Designing a minibinder against an iron-only hydrogenase system regulator

The target is the iron-only hydrogenase system regulator from Eubacteriales.

Target sequence: MIIERVAVLTAIVDNPKAVQEEFNRIIAEYQSLVIGRMGLPLADKGISIICITLCGNMNAINSLNGRLGKLEAVHSKLTVSKKEFIEKDTQKDVEKSEK

Starting binder sequence: SDFLVYAFVRLSKNTVFIALIIPDPDSGDKLLVTITVTKKGGKLIPDARVANISKGEKEGRKASITEEELDDIFRKTAIVL

Predicted starting complex, target first:
Amino acid sequence: MIIERVAVLTAIVDNPKAVQEEFNRIIAEYQSLVIGRMGLPLADKGISIICITLCGNMNAINSLNGRLGKLEAVHSKLTVSKKEFIEKDTQKDVEKSEK
Amino acid sequence: SDFLVYAFVRLSKNTVFIALIIPDPDSGDKLLVTITVTKKGGKLIPDARVANISKGEKEGRKASITEEELDDIFRKTAIVL
């Protein structure tokens, strides 16, 4: 049985160009977690506001948040749902194996 | 080239919906660009539409998007499909 959580990651990124590229590279490694993303580049303030919605294994969500949080120019927060969800394909397989 | 706002939602394993607000370089008007991208047979098939929201357009007109332009959007938003 695979347990999933839903989370929202919010980040404010100070925009040296290289930091934003690494930020995006890290997120691409976790693409299976990402259900959606919104970005608001505020070039006149030298920052980007990014909101990422996530669904998946809590260890993977924590890993992504930890890696993004290590970037010097990134200030991020993670909000995790209190509800747990069972992955649909795994739920069906678990019911079969319980015979 | 720069987005005022961008968002995407993964609709399924092989389909993503992308919304962009970009400035028209000539007028400064805000353009809403929506792109539904479906992966089929290893190819990305976009359906792009553009509406001038500064002029109150509610319906997007069909627009073409090149493979290079789509790849640039994916890179800038970290979409993987």

All structures and binding outcomes here are computed predictions, not measurements.

What happens when the starting binder takes Y6N and A7W together? In its first strand, Y6 hydrogen-bonds to target R37, lies against R37, M38 and G39, and pairs backbone to backbone with G39, while A7 rests on target M38.

Result: The pair is predicted to weaken binding, so the start remains the working design. The mutant cannot be placed reliably on the target. Losing the tyrosine ring, crowding position 7, or both could be responsible.

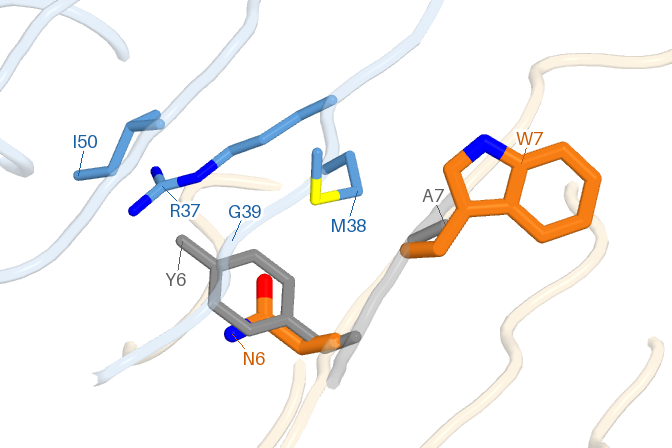
Y6N and A7W near target R37, M38, G39 and I50, with old side chains in gray, new ones in orange and target residues in blue. These views use one predicted model apiece and draw its polar contacts as dashes; a bond that most other predictions lack is treated as absent in the text.

How does the binder respond to V5F with K76R? V5, in the first strand, only grazes target G39 and L40, and K76, in the helix, makes a backbone hydrogen bond to target N24.

Result: This mutant is predicted to strengthen binding greatly and becomes the working design. F5 now sits against target M38, and R76 keeps the bond to N24. An aromatic ring meeting a nonpolar methionine is a plausible source of the gain, though neither substitution is tested alone.

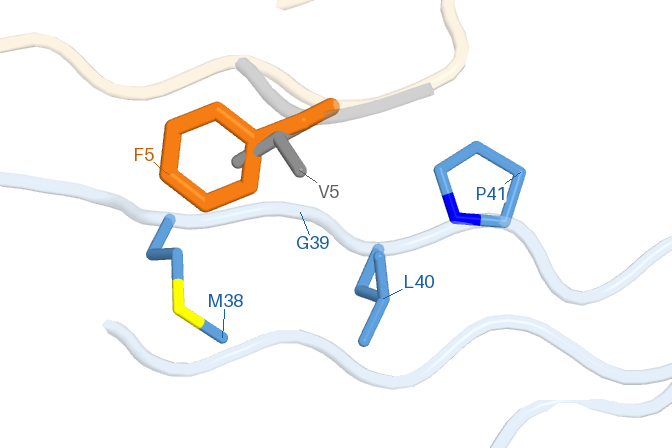
V5F beside target M38, G39, L40 and P41.

What does T77D do in the binder's helix, where T77 makes a backbone hydrogen bond to target R37?

Result: Binding is predicted to weaken sharply, and T77 stays. D77 keeps the hydrogen bond, but binder V80 loses contact with target A28. An acid might seem a natural partner for arginine, yet this one may shift the binder's tail.

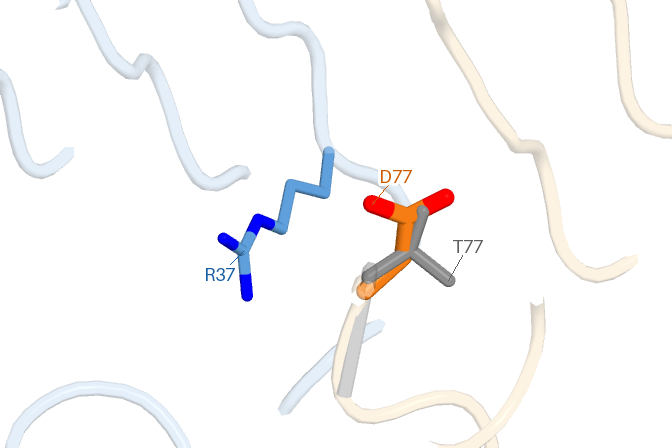
T77D beside target R37.

What about the longer acid, T77E, together with V80F? T77 has its backbone bond to target R37, and V80, in the binder's tail, nestles against A28 and Q31 on a target helix.

Result: The combination is predicted to weaken binding greatly and is dropped. E77 keeps the backbone bond and adds a salt bridge to R37, while F80 still touches A28 and Q31. These contacts do not explain the loss, but they show that a new salt bridge is no guarantee of improvement.

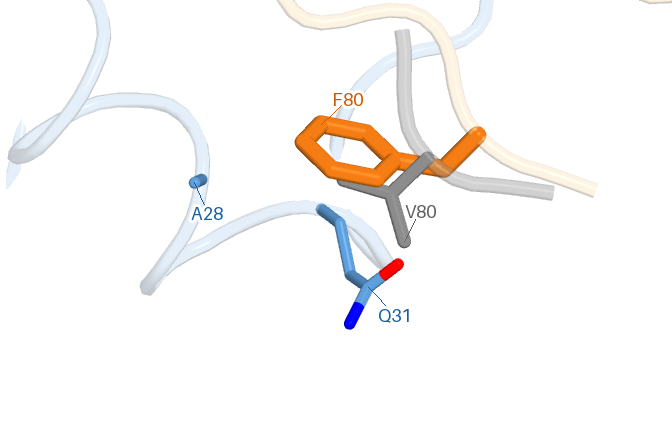
V80F beside target A28 and Q31.

How do F8W and I73V fare? Binder F8 lies across target V34, G36 and R37 and pairs with the backbone of R37, whereas I73, in the binder's helix, has no lasting contact with the target.

Result: Together they are predicted to strengthen binding, and both join the working design. W8 keeps the same partners, and V73 still makes no steady contact. The larger ring may better cover the surface at target G36, which has no side chain, but an indirect effect of V73 cannot be excluded.

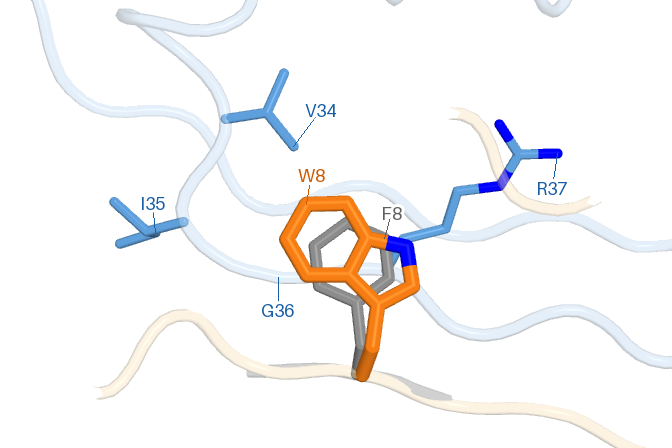
F8W beside target V34, I35, G36 and R37.

What follows from V80K, which puts a long, charged side chain where the binder's valine meets target A28 and Q31?

Result: Lysine is predicted to weaken binding, so valine stays. K80 touches Q31 but no longer A28, suggesting that it fits this small patch less snugly.

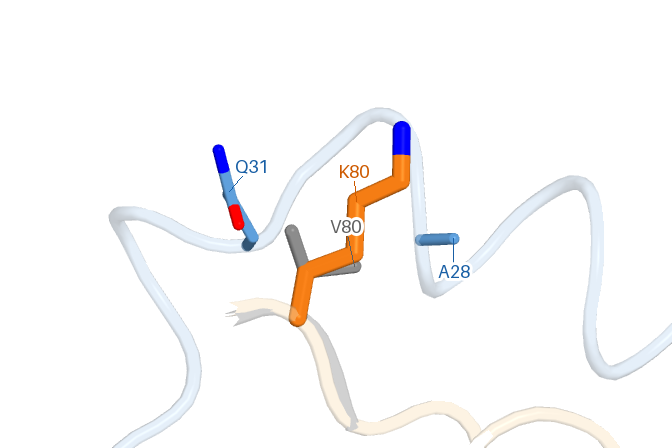
V80K beside target A28 and Q31.

What if two neighboring rings are replaced through F5L and Y6R? Binder F5 leans on target M38, while Y6 spans target R37 to G39, with a hydrogen bond at each end.

Result: This pair is predicted to weaken binding severely and is not kept. No dependable bound arrangement emerges. Lost aromatic surface and a positive charge near target R37 are both possible causes, and the mutant does not separate them.

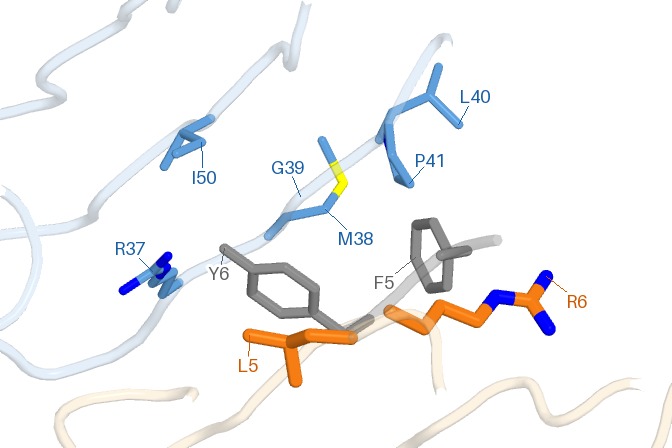
F5L and Y6R with target R37 through P41 and I50.

Moving toward the ends of the binder, what do F3Y and L81F do? Both sit in loops, with F3 just brushing target P41 and L81 just brushing target Q31.

Result: Binding is predicted to weaken, and the working design stands. The new residues make the same faint contacts, but binder R76 and T77 lose their backbone bonds to target N24 and R37, and binder A78 leaves target I27. Peripheral substitutions can apparently unsettle contacts elsewhere.

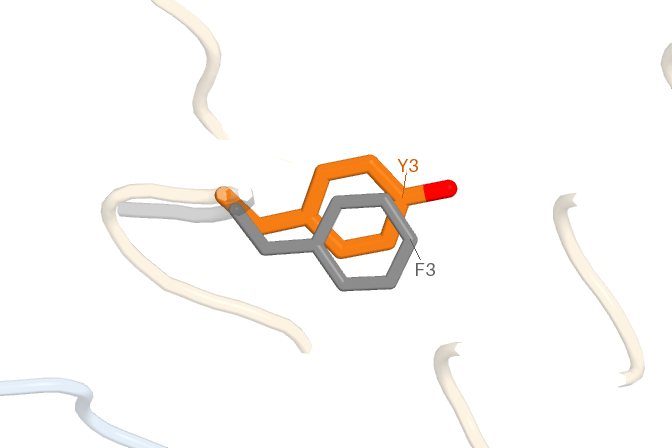
F3Y, with no target residue near enough to be drawn.

How does the first strand take two acids, L4E and R10E? Binder L4 lightly touches target L40 and P41, and R10 pairs with the backbone of target I35.

Result: The acids are predicted to weaken binding greatly and are left behind. The mutant has no reliable position on the target, so its contacts are unknown. The added negative charge may disturb the strand or its docking.

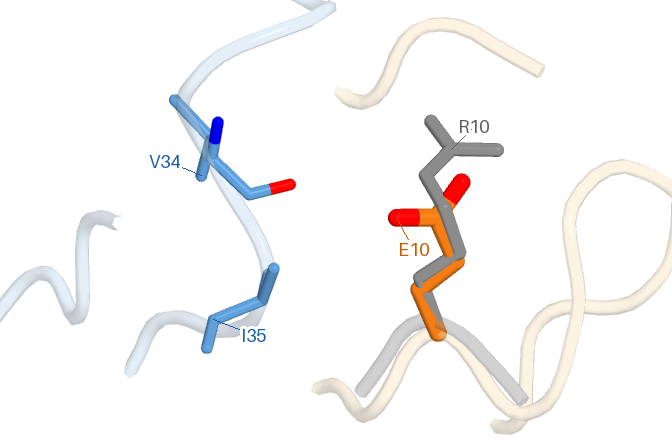
R10E near target V34 and I35, with the mutant overlaid on the working design's pose.

What comes of F5W, which enlarges the binder ring resting on target M38?

Result: Tryptophan is predicted to strengthen binding and enters the working design. W5 holds on to M38 and also reaches target L40. Because this substitution comes alone, the gain belongs to it, probably because the broader ring bridges two nonpolar side chains.

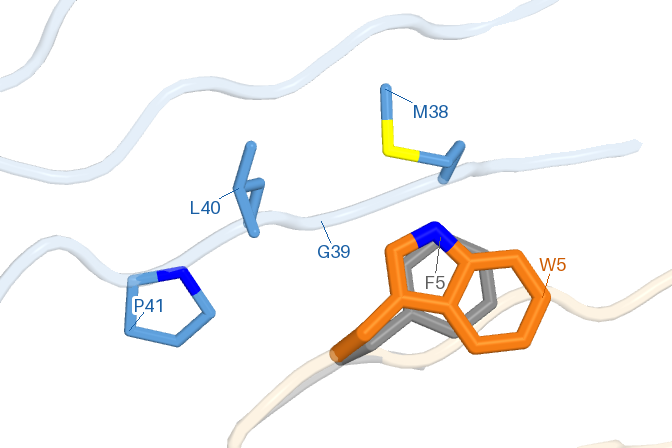
F5W beside target M38, G39, L40 and P41.

What difference does one extra carbon make in V80I, where the binder's valine contacts target A28 and Q31?

Result: The substitution is predicted to weaken binding, and V80 is retained. I80 keeps both partners, but the backbone bonds from binder R76 and T77 disappear, as does the contact between binder A78 and target I27. The added bulk may nudge this whole stretch out of place.

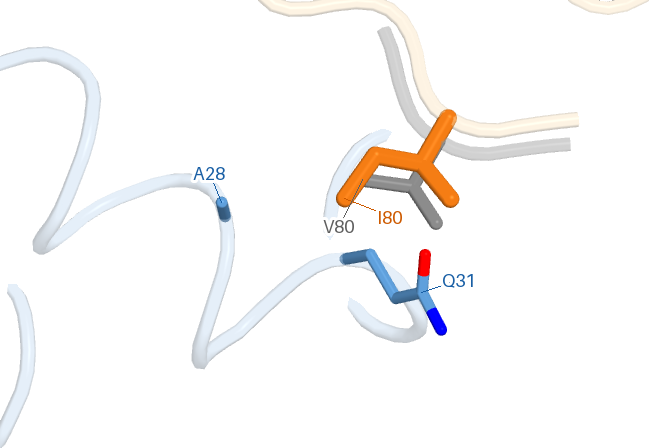
V80I beside target A28 and Q31.

What is the effect of L4R with W8Q? Binder L4 skims target L40 and P41, while W8 covers target V34, G36 and R37 and shares a backbone bond with R37.

Result: Binding is predicted to weaken markedly, so neither is adopted. No trustworthy complex is obtained. Glutamine probably cannot supply the broad face of tryptophan, although arginine at position 4 may also contribute.

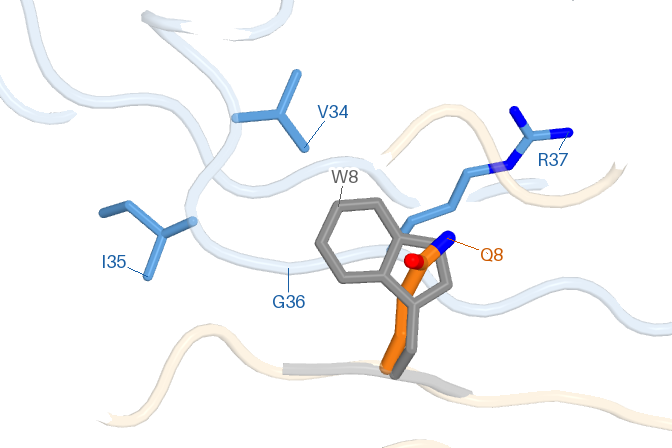
W8Q beside target V34, I35, G36 and R37.

How do two valines, L4V and R75V, compare with the working design? Binder L4 makes only glancing contact with target L40 and P41, as does R75, in the helix, with target N24.

Result: They are predicted to weaken binding and are set aside. V4 remains at the fringe, and V75 gains a backbone hydrogen bond to N24, so the contacts do not account for the outcome. Valine's low preference for helices is one possible factor.

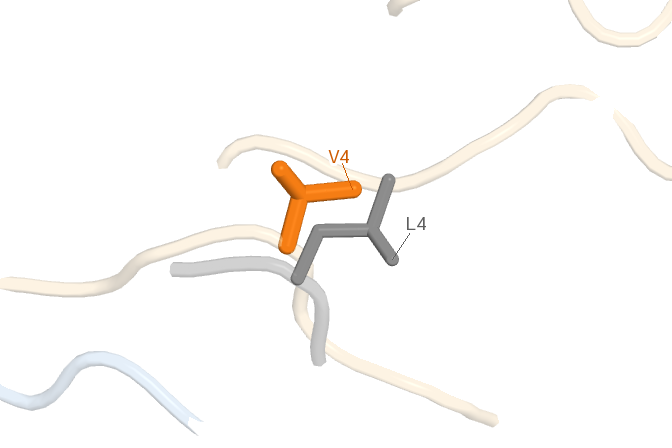
L4V, with no target residue close enough to show.

What does V80E do, bringing an acid to the binder position that faces target A28 and Q31?

Result: Glutamate is predicted to weaken binding and is not carried forward, although E80 touches both residues. Lysine, isoleucine and glutamate differ in charge but are all larger than valine, which suggests that size matters here.

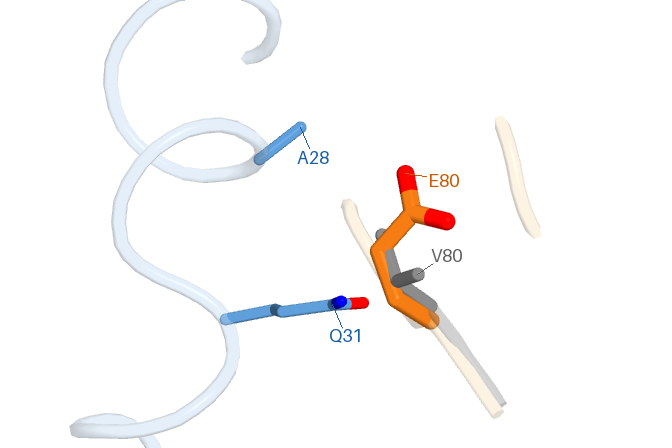
V80E beside target A28 and Q31.

What happens when two binder arginines change through R10H and R75K? R10 lies against target I35 and pairs with its backbone, while R75 scarcely reaches target N24.

Result: This mutant is predicted to weaken binding, and both arginines stay. H10 preserves both interactions with I35, and K75 remains marginal, leaving the loss unexplained by the contacts.

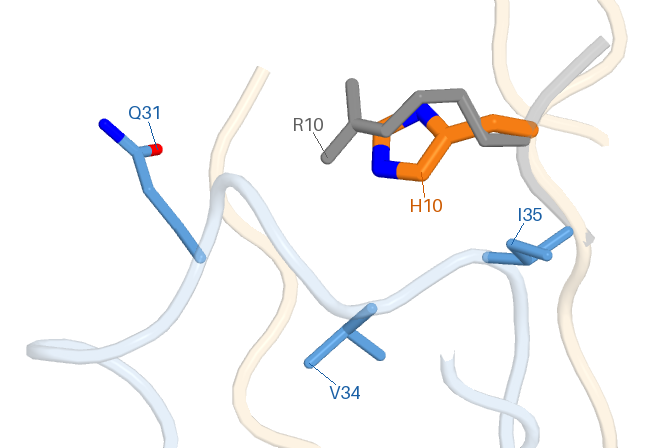
R10H beside target Q31, V34 and I35.

How do L4N and A7D affect the first strand? Binder L4 sits at the edge of target L40 and P41, and A7 is tucked against target M38.

Result: The two are predicted to weaken binding greatly and are discarded. N4 and D7 keep the same partners. Holding a charged aspartate against nonpolar M38 is likely to be costly, though the loss of leucine may share the blame.

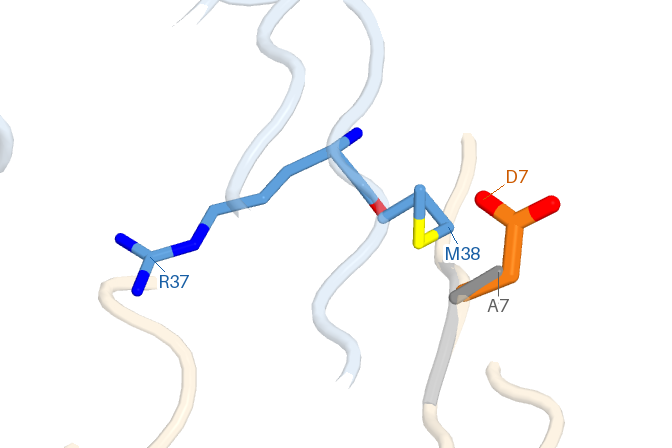
A7D beside target R37 and M38.

And A7H alone, which puts a ring where the binder's alanine meets target M38?

Result: Histidine is predicted to weaken binding, so alanine stays. H7 still contacts M38. Along with the paired mutants carrying tryptophan or aspartate here, this suggests a site suited to a small, nonpolar side chain.

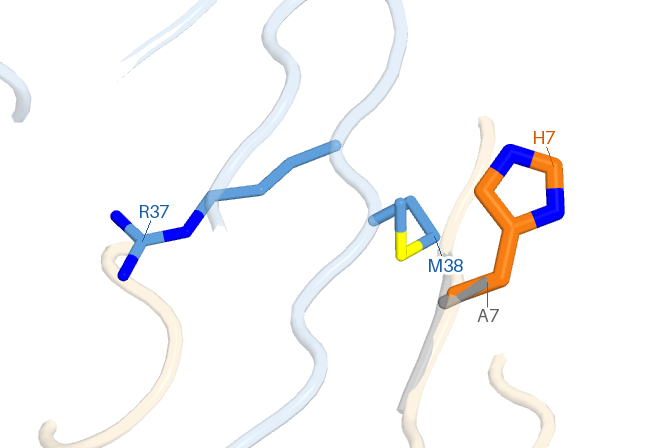
A7H beside target R37 and M38.

What does an aromatic residue do in T77Y, replacing the binder threonine that has a backbone hydrogen bond to target R37?

Result: Binding is predicted to weaken sharply, and the working design is unchanged. Y77 loses the bond and hardly contacts R37. Since the aspartate and glutamate mutants keep that bond and also fare badly, the fit of threonine itself probably matters.

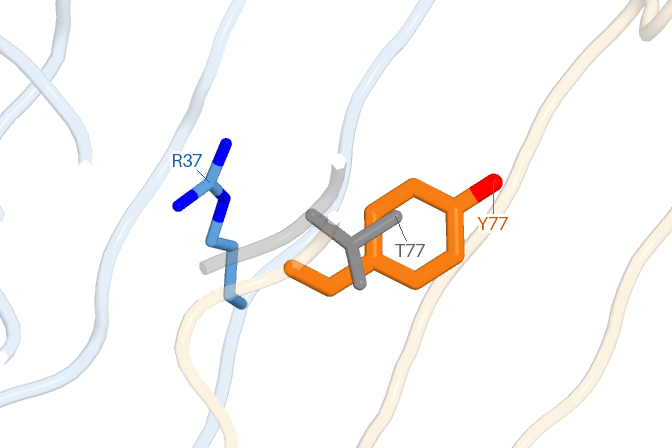
T77Y beside target R37.

The best design of the series carries V5W, F8W, I73V and K76R relative to the start, a set that is predicted to strengthen binding greatly. Its interface is modelled with confidence.

Final binder sequence: SDFLWYAWVRLSKNTVFIALIIPDPDSGDKLLVTITVTKKGGKLIPDARVANISKGEKEGRKASITEEELDDVFRRTAIVL

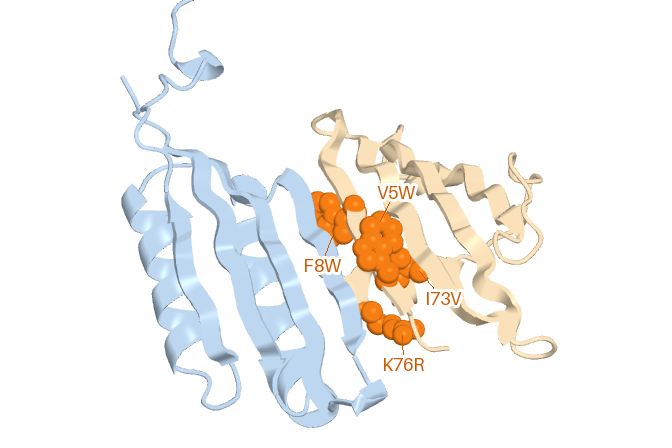
The whole final complex, with the target in pale blue, the binder in pale orange and side chains that differ from the start as orange spheres.

The predictions favor a binder strand that pairs with the target's backbone, from binder positions 6, 8 and 10 to target G39, R37 and I35, and covers that surface with aromatic rings. Tryptophan at position 5, spanning target M38 and L40, has the most direct support. Tyrosine at 6, tryptophan at 8, leucine at 4 and arginine at 10 are also favored, though only on the evidence of paired substitutions. Position 7 does best as a small alanine against target M38.

At the second patch, the predictions favor keeping the end of the binder's helix and its tail closely seated: R76 and T77 make backbone bonds to target N24 and R37, A78 meets target N24 and I27, and a compact V80 fits against target A28 and Q31. They disfavor trading the strand's nonpolar or aromatic residues for polar or charged ones, putting an acid or a tyrosine at position 77, and enlarging position 7 or 80.